# Changes to a nanobody designed against a BMC domain

The target is a BMC domain from Eubacteriales.

Target sequence: MLTIRIILAPDSGTVNLLSRRTGPDGKVRLQEKRPGAIGLFEARLPDLYYYADCAVKASNVAAIEISGNCPQHVSTIALLGDVEAVRHSLGVIRQLEAEGGKDEI

Starting nanobody, numbered sequentially along the chain: QVQLVESGGGLVQAGDSLRLSCAASGLLSSIKIMGWFRQAPGREREFVASILTKVGVTYGTDSVKGRFAISRDNAKNTMYLQMNSLKPEDTAVYYCAASRGFRLDIKSAYWGQGTQVTVSS

Co-folded model of the target and the binder:
């Protein structure tokens, strides 16, 4: 099950909350340039990293991992970029899920 | 192998509407994204709009945002570009594009032959 959210023109307080949940590189990316949008998606770890890689290859977005205390071994990636870039990459992730997420070795 | 055939271009006056069609045939199951580009005389081919083929998520460039709408009829394998409030600056040859990747790169995309759109003032 894939959960996706998009935050448009994120408030500085929202950015700060996310910054507390990411490592040093993620903190830098969140502070370097205020993103036009933040795209969030949640997945189990194999899908999480596969979708993150597809997302950054599909548009001009940066991916950072958002840490949580989730007992179900799921995690969240934040995609940072312009509204249209974030929307496109989230659409790509939705399309990959709709195609059945097949293992294409 | 993918073939793309555009239609619907023509000569119109500023403020008019046109609807472009792109009929797709061939090995379409591997096509992830389709879109429209345009090329005015003496200029480079520029991106106009795109649509993801399965989930239907669209994107359009700022210059046409709110005026042009891209859509796709999966049953007919046909993509459309609805162009409203046309301006003389929209005059160009419009090309249909398709890709097996999630980006429409000029070098790796499949292209149609183009259809001329001319908007008179």
């Amino acid at each position: 099950m894939l959960t996706i959210r998009i935050i448009l023109a994120p408030d500085s307080g929202t950015v700060n909350l996310l910054s507390r949940r990411t490592g040093p590189d993620g903190k830098v990316r969140l502070q370097e340039k205020r993103p036009g949008a933040i795209g969030l998606f949640e997945a189990r770890l194999p899908d999480l990293y596969y979708y993150a890689d597809c997302a950054v290859k599909a548009s001009n977005v940066a991916a950072i991992e958002i840490s949580g205390n989730c007992p179900q071994h799921v995690s969240t990636i934040a995609l940072l970029g312009d509204v249209e870039a974030v929307r496109h990459s989230l659409g790509v992730i939705r399309q990959l899920e709709a195609e059945g997420g097949k293992d294409e070795i | 192998q993918v073939q793309l055939v555009e239609s619907g271009g023509g000569l119109v006056q500023a403020g008019d509407s046109l609807r472009l069609s792109c009929a797709a045939s061939g090995l379409l199951s591997s096509i992830k994204i389709m879109g429209w580009f345009r090329q005015a005389p003496g200029r480079e081919r520029e991106f106009v709009a795109s649509i993801l083929t399965k989930v239907g998520v669209t994107y359009g460039t700022d210059s046409v945002k709110g005026r042009f709408a891209i859509s796709r009829d999966n049953a007919k394998n046909t993509m459309y570009l609805q162009m409203n409030s046309l301006k003389p600056e929209d005059t160009a040859v419009y090309y249909c594009a398709a890709s097996r990747g999630f980006r429409l790169d000029i070098k790796s995309a499949y292209w149609g032959q183009g259809t001329q759109v001319t908007v008179s003032s």

All structures and outcomes below come from a structure prediction model, not from measurement, and real binding may differ.

## V55Y

The variant with V55Y in CDR2 scored far below the starting design. V55 had rested against R94 and Q95 on a target helix, and its backbone had made a hydrogen bond to Q95. With tyrosine, the model could not place the nanobody reliably. A large ring may not fit where a compact valine lay so close to the helix.

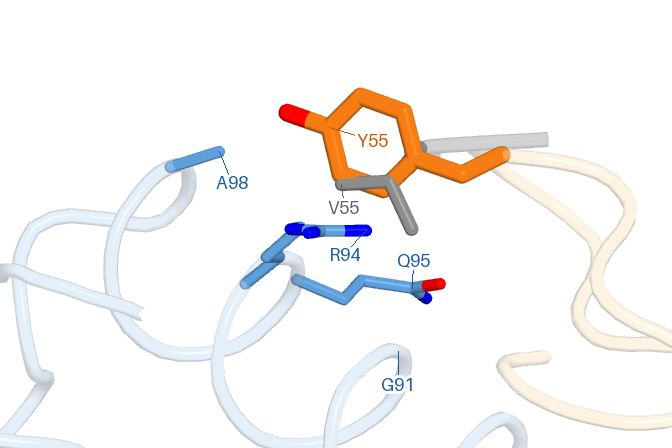
V55Y beside target residues G91, R94, Q95 and A98, with the old side chain in gray, the new one in orange and the target's residues in blue. Dashes in these pictures mark polar contacts in a single prediction; only those that persist from model to model count as bonds in the text.

## K54P and Y59L

Two CDR2 changes, K54P and Y59L, together ranked far worse than the starting design. K54 had lain along target residues Q95, A98 and E99, with hydrogen bonds from its backbone to Q95 and from its side chain to the backbone of A98. Y59 had touched the target's E84. The variant had no dependable pose. Proline restricts a loop and lacks a backbone NH, while leucine gives up the flat ring, so either could have been responsible.

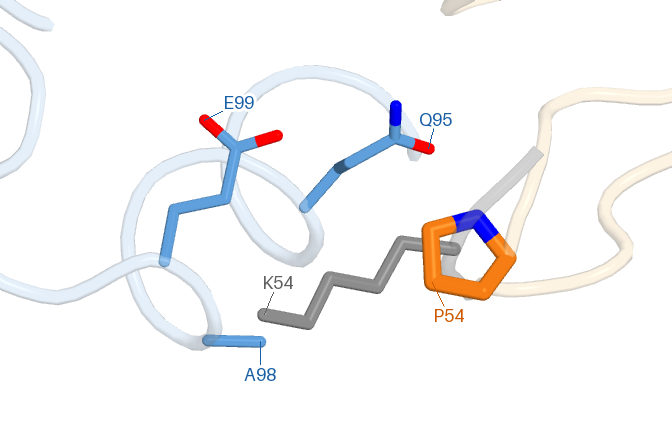
K54P with target residues Q95, A98 and E99.

## L52N

Changing L52 in CDR2 to asparagine gave a far poorer predicted binder than the starting design. The leucine had covered the target's G91 and V92, and without it the docking became uncertain. Glycine and valine offer no side-chain hydrogen bonds, so a polar amide would probably give up water there and gain little in return.

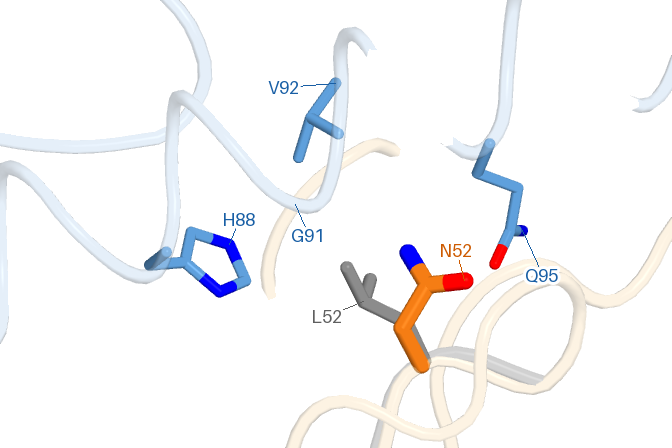
L52N, with the variant laid onto the earlier design's pose, near target residues H88, G91, V92 and Q95.

## L52T and Y59V

The pair L52T and Y59V also scored far below the starting design. Both changes shortened side chains that had reached the target, L52 at G91 and V92 and Y59 at E84. No clear binding mode emerged. Lost surface contact is a plausible cause, though it cannot be assigned to either change alone.

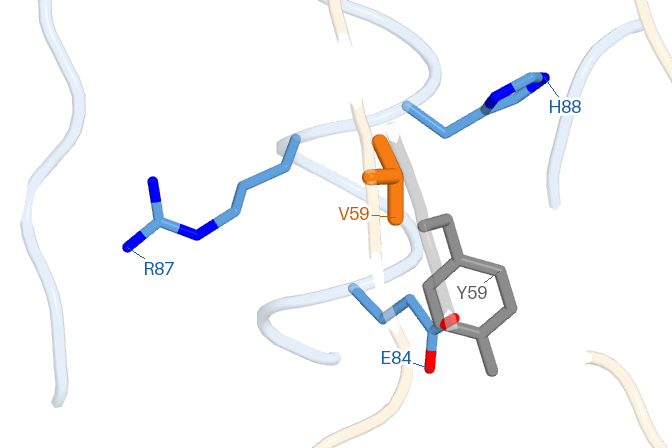
Y59V with target residues E84, R87 and H88.

## F102Y

With F102Y in CDR3, the nanobody ranked worse than the starting design. The phenylalanine ring had nestled against target residues V92, Q95 and L96, while its backbone made a hydrogen bond to H88. Tyrosine adds only a hydroxyl, yet it left the pose in doubt. That polar tip may have been hard to accommodate in a largely nonpolar site.

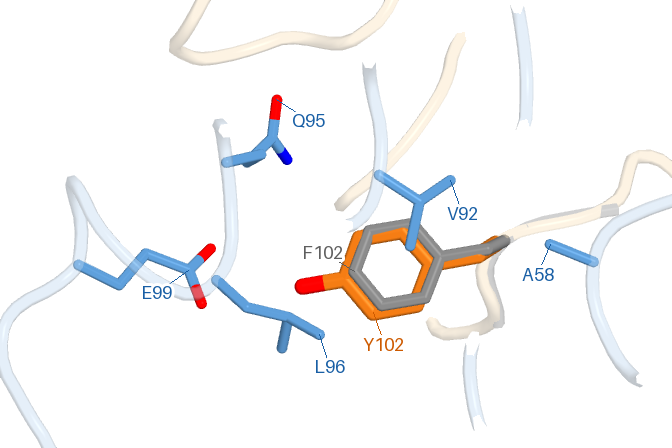
F102Y among target residues A58, V92, Q95, L96 and E99.

## K54W

K54W, in CDR2, ranked far worse than the starting design. It replaced the flexible lysine that had run along the target's Q95, A98 and E99, and the model no longer settled on a complex. Tryptophan's broad, rigid ring system may have been unable to follow the helix as a slimmer side chain could.

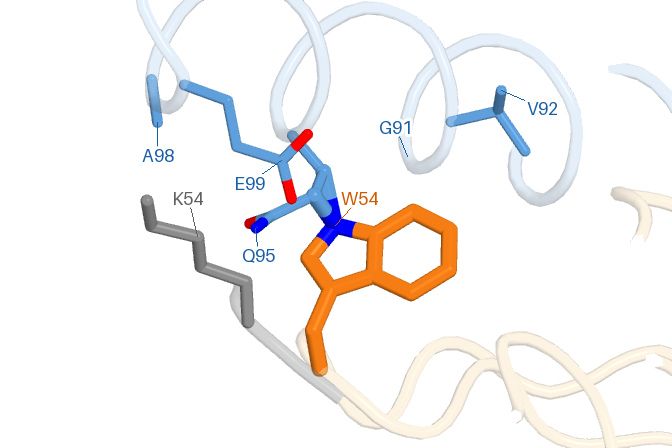
K54W beside target residues G91, V92, Q95, A98 and E99.

## V55T

A far poorer predicted binder than the starting design came from V55T. Threonine has nearly the shape of valine, with a hydroxyl in place of one methyl, but the variant could not be docked with confidence. Bulk is therefore unlikely to be the only constraint here. V55 probably supplied a nonpolar surface for the carbon portions of the target's R94 and Q95.

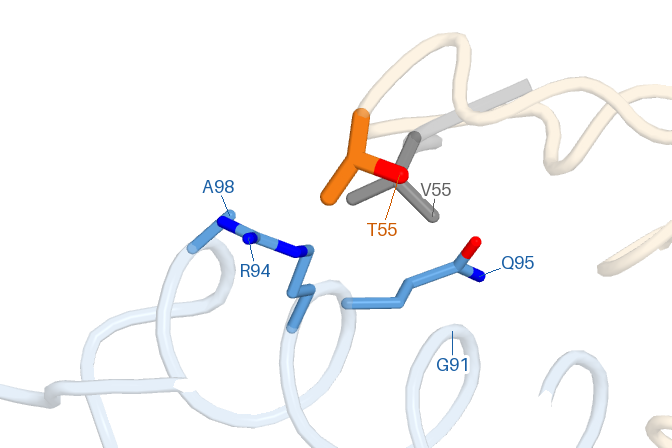
V55T with target residues G91, R94, Q95 and A98.

## F102I

The F102I variant scored about level with the starting design and was not carried forward. Isoleucine kept the contacts with the target's V92 and L96 and reached its C54, but lost the contact with Q95 and the backbone hydrogen bond to H88. Elsewhere, nanobody V55 gained a contact with G91, and nanobody R103 formed a hydrogen bond to the backbone of the target's K57. Gains and losses may have cancelled, which suggests that an aromatic ring was not essential.

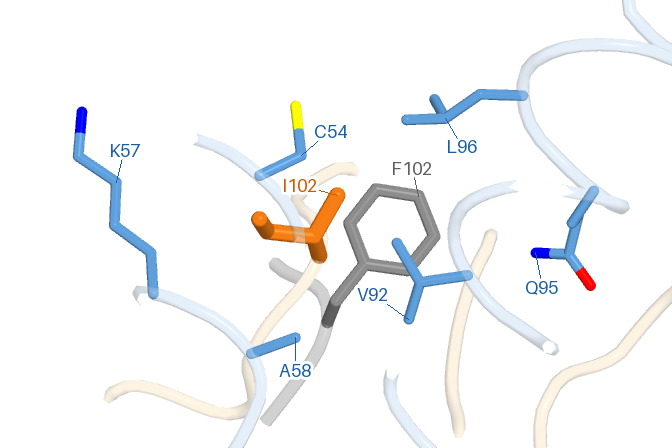
F102I among target residues C54, K57, A58, V92, Q95 and L96.

## I33L

I33L, in CDR1, scored above the starting design and became the best design so far. Isoleucine had only grazed the target's H88, whereas leucine sat against it. Nanobody L52 also gained a contact with Q95. The two side chains have the same atoms, but leucine branches farther from the backbone, which probably put its bulk within reach of the histidine ring.

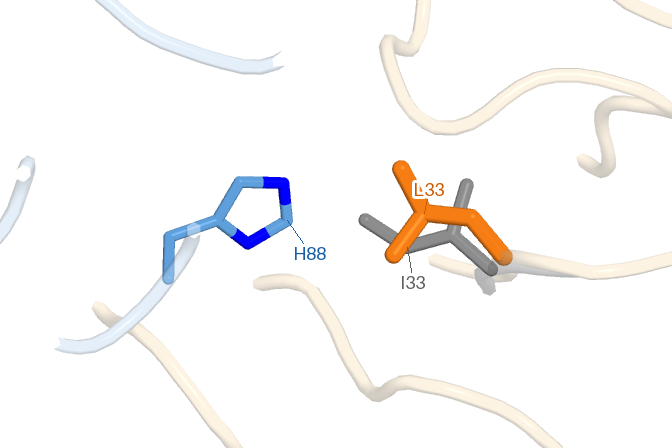
I33L next to the target's H88.

## F102V

Added to the I33L design, F102V ranked worse than the best design so far. Valine touched target residues C54, K57, A58 and V92, but gave up Q95, L96 and the backbone hydrogen bond to H88. Nanobody R32's predecessor at that position, K32, picked up L96, while K54 lost both its contact and its hydrogen bond with A98, and R103 lost A58. Valine seemed too short to span the site that phenylalanine had filled.

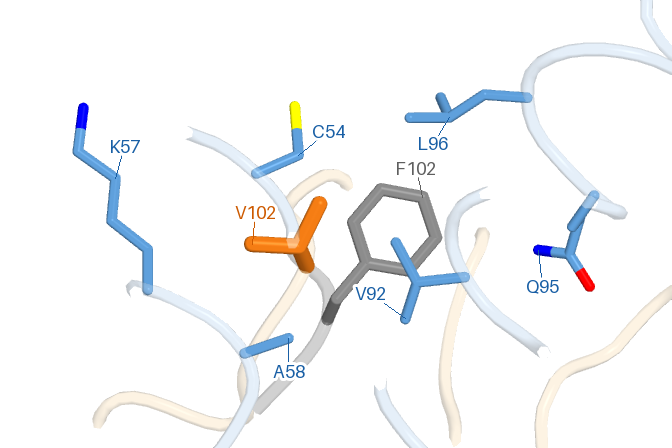
F102V with target residues C54, K57, A58, V92, Q95 and L96.

## F102L

Leucine at the same CDR3 position, F102L, scored far below the best design so far. In place of phenylalanine's fit against the target's V92, Q95 and L96, the model offered no trustworthy pose. Isoleucine had been tolerated, albeit before I33L, so size and hydrophobicity alone were poor guides. Side-chain shape may have mattered, but the contacts did not explain the difference.

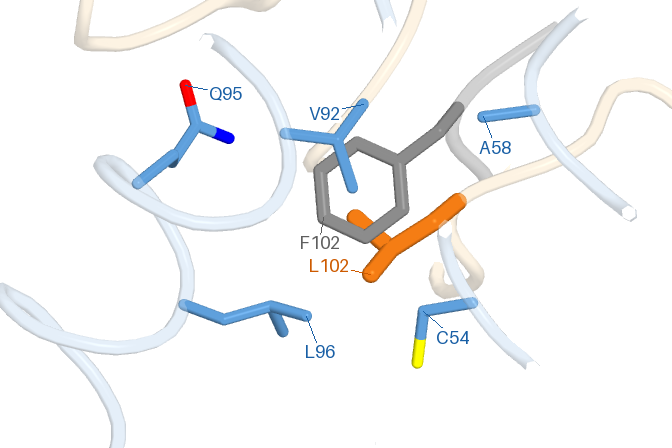
F102L near target residues C54, A58, V92, Q95 and L96.

## K32R

The CDR1 change K32R gave a better predicted binder and joined I33L in the best design so far. Arginine kept both of lysine's interactions with the target, a backbone hydrogen bond to Q95 and a salt bridge with E99. Nanobody V55 also came into contact with G91. Arginine's flat guanidinium group can meet a carboxylate in more ways than lysine's amine, which may have steadied the salt bridge, although the contacts at position 32 did not themselves account for the gain.

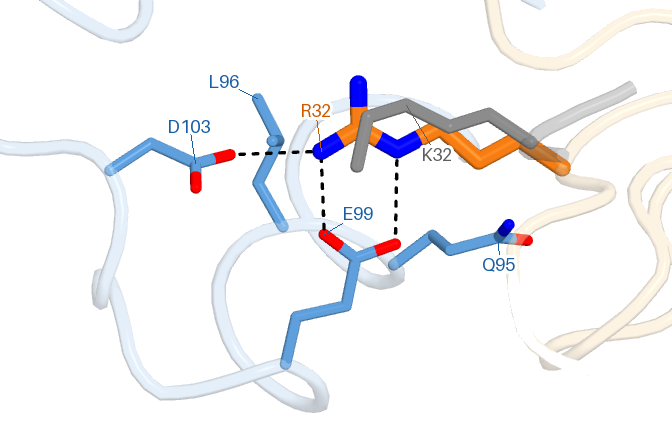
K32R with target residues Q95, L96, E99 and D103.

## L52Y

L52Y ranked far worse than the best design so far. By this stage L52 of CDR2 was surrounded by target residues H88, G91, V92 and Q95, and with tyrosine the nanobody's placement became unreliable. Taken with the asparagine and threonine variants, this suggested a snug, nonpolar site with little tolerance for either extra bulk or polar groups.

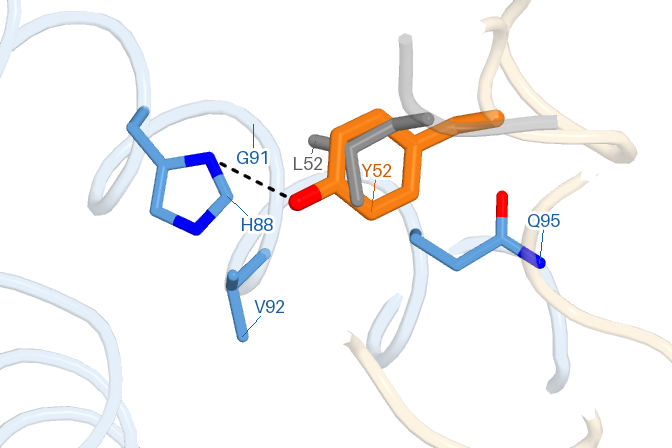
L52Y among target residues H88, G91, V92 and Q95.

## L33S

Changing L33 in CDR1 to serine produced a poorer predicted binder than the best design so far. Leucine had leaned on the target's H88, but serine made no lasting contact with the target. The losses spread to CDR2, where L52 parted from H88 and Q95 and V55 lost its backbone hydrogen bond to Q95. L33 therefore appeared to help position the neighboring loop as well as touch the target.

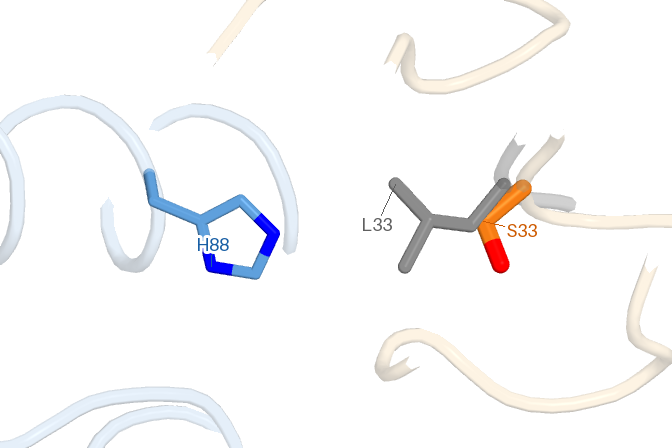
L33S next to the target's H88.

## K54L and Y59W

Together, K54L and Y59W in CDR2 scored above the best design so far, and both were carried forward. L54 preserved what K54 had been doing in that design, with a backbone hydrogen bond to the target's Q95 and contacts with Q95 and A98. A positive charge was thus dispensable in this setting.

Y59 had touched the target's E84 and H88. W59 kept both and extended to A85 and to S59 in a target loop. The larger ring's wider coverage is a plausible source of the gain, but neither change was tried alone, so the credit belongs to the pair.

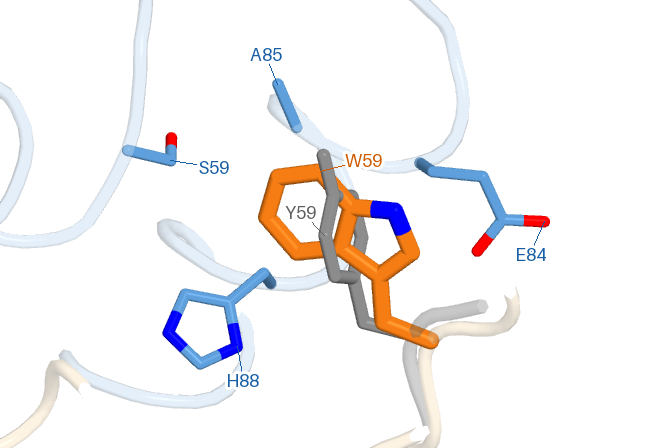
Y59W with target residues S59, E84, A85 and H88.

## F102V with R32, L54 and W59 in place

In this background, F102V ranked far worse than the best design so far. Valine again touched the target's C54, K57, A58 and V92, and again lost Q95, L96 and the backbone hydrogen bond to H88. Nanobody R32 gained L96, and R103 lost A58. The improvements in the other loops did not make up for the shortened side chain, though the contacts left unclear why the drop was larger this time.

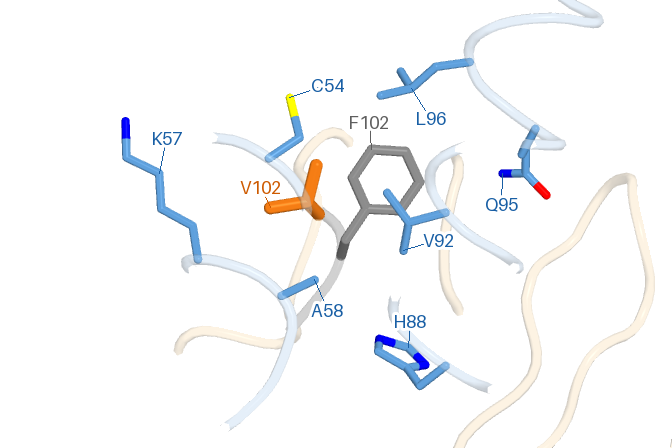
F102V among target residues C54, K57, A58, H88, V92, Q95 and L96.

## V57P

The variant carrying V57P in CDR2 scored below the best design so far. Valine had lain against the target's R87 and G91, while proline held no consistent contact. Nanobody T58 gained a hydrogen bond to H88, but L52 lost H88, V55 lost its backbone hydrogen bond to Q95, and framework residue K65 lost its close contact with E84. Such scattered effects suggested that proline had altered how the loop sat on the helix.

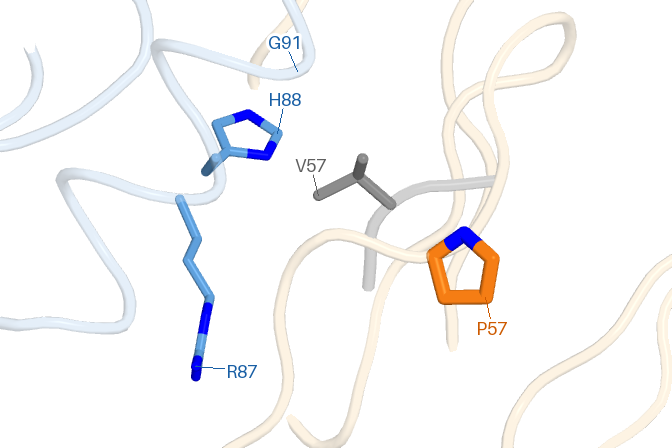
V57P beside target residues R87, H88 and G91.

## V55L

V55L made a far poorer predicted binder than the best design so far. Leucine retained the contacts with the target's R94 and Q95 and the backbone hydrogen bond to Q95, but exchanged G91 for A98. This modest shift did not fully explain so large a drop. Since tyrosine and threonine had also ranked far worse, the position seemed to need both the compact shape and the nonpolar surface of valine.

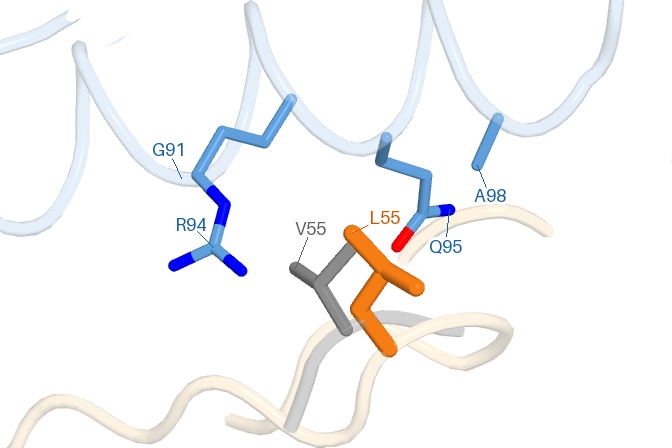
V55L with target residues G91, R94, Q95 and A98.

## The final design

The best design overall carried K32R, I33L, K54L and Y59W. It ranked far better than the starting design, and its interface was predicted with confidence.

Final nanobody: QVQLVESGGGLVQAGDSLRLSCAASGLLSSIRLMGWFRQAPGREREFVASILTLVGVTWGTDSVKGRFAISRDNAKNTMYLQMNSLKPEDTAVYYCAASRGFRLDIKSAYWGQGTQVTVSS

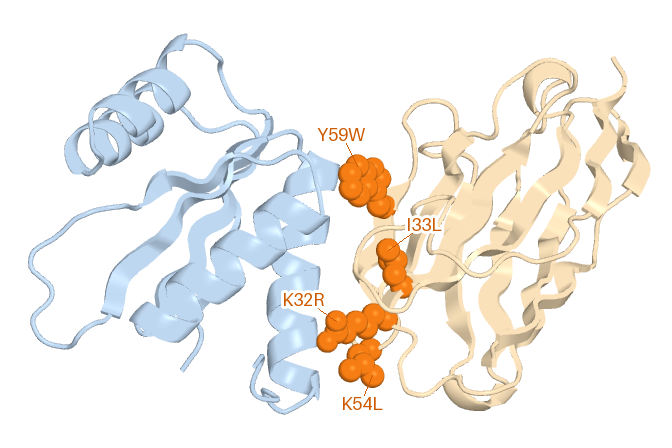
The whole final complex, with the target in pale blue, the nanobody in pale orange and the side chains that differ from the start as orange spheres.

## What this target wants from a binder

The predictions favored close, mostly nonpolar coverage of the helical face running from the target's E84 to E99. At its center, nanobody L52 lay over H88, G91, V92 and Q95, with L33 against H88 and the compact V55 and V57 on either side of G91. Phenylalanine at nanobody position 102 filled the patch at V92, Q95 and L96, and only isoleucine matched it. Leucine suited position 54 and tryptophan position 59, at least as a pair.

Polar interactions completed the modelled interface. The backbones of nanobody residues 32, 54 and 55 made hydrogen bonds to Q95, and that of F102 to H88. Positive side chains met the acidic ends of the site, with R32 at E99 and K65 at E84.

The predictions argued against polar or bulky replacements at nanobody positions 52 and 55, even leucine at 55. They also disfavored serine at 33, tryptophan at 54, proline at 57, and tyrosine, leucine or valine at 102. The favored changes kept the central residues intact and refined the fit around them.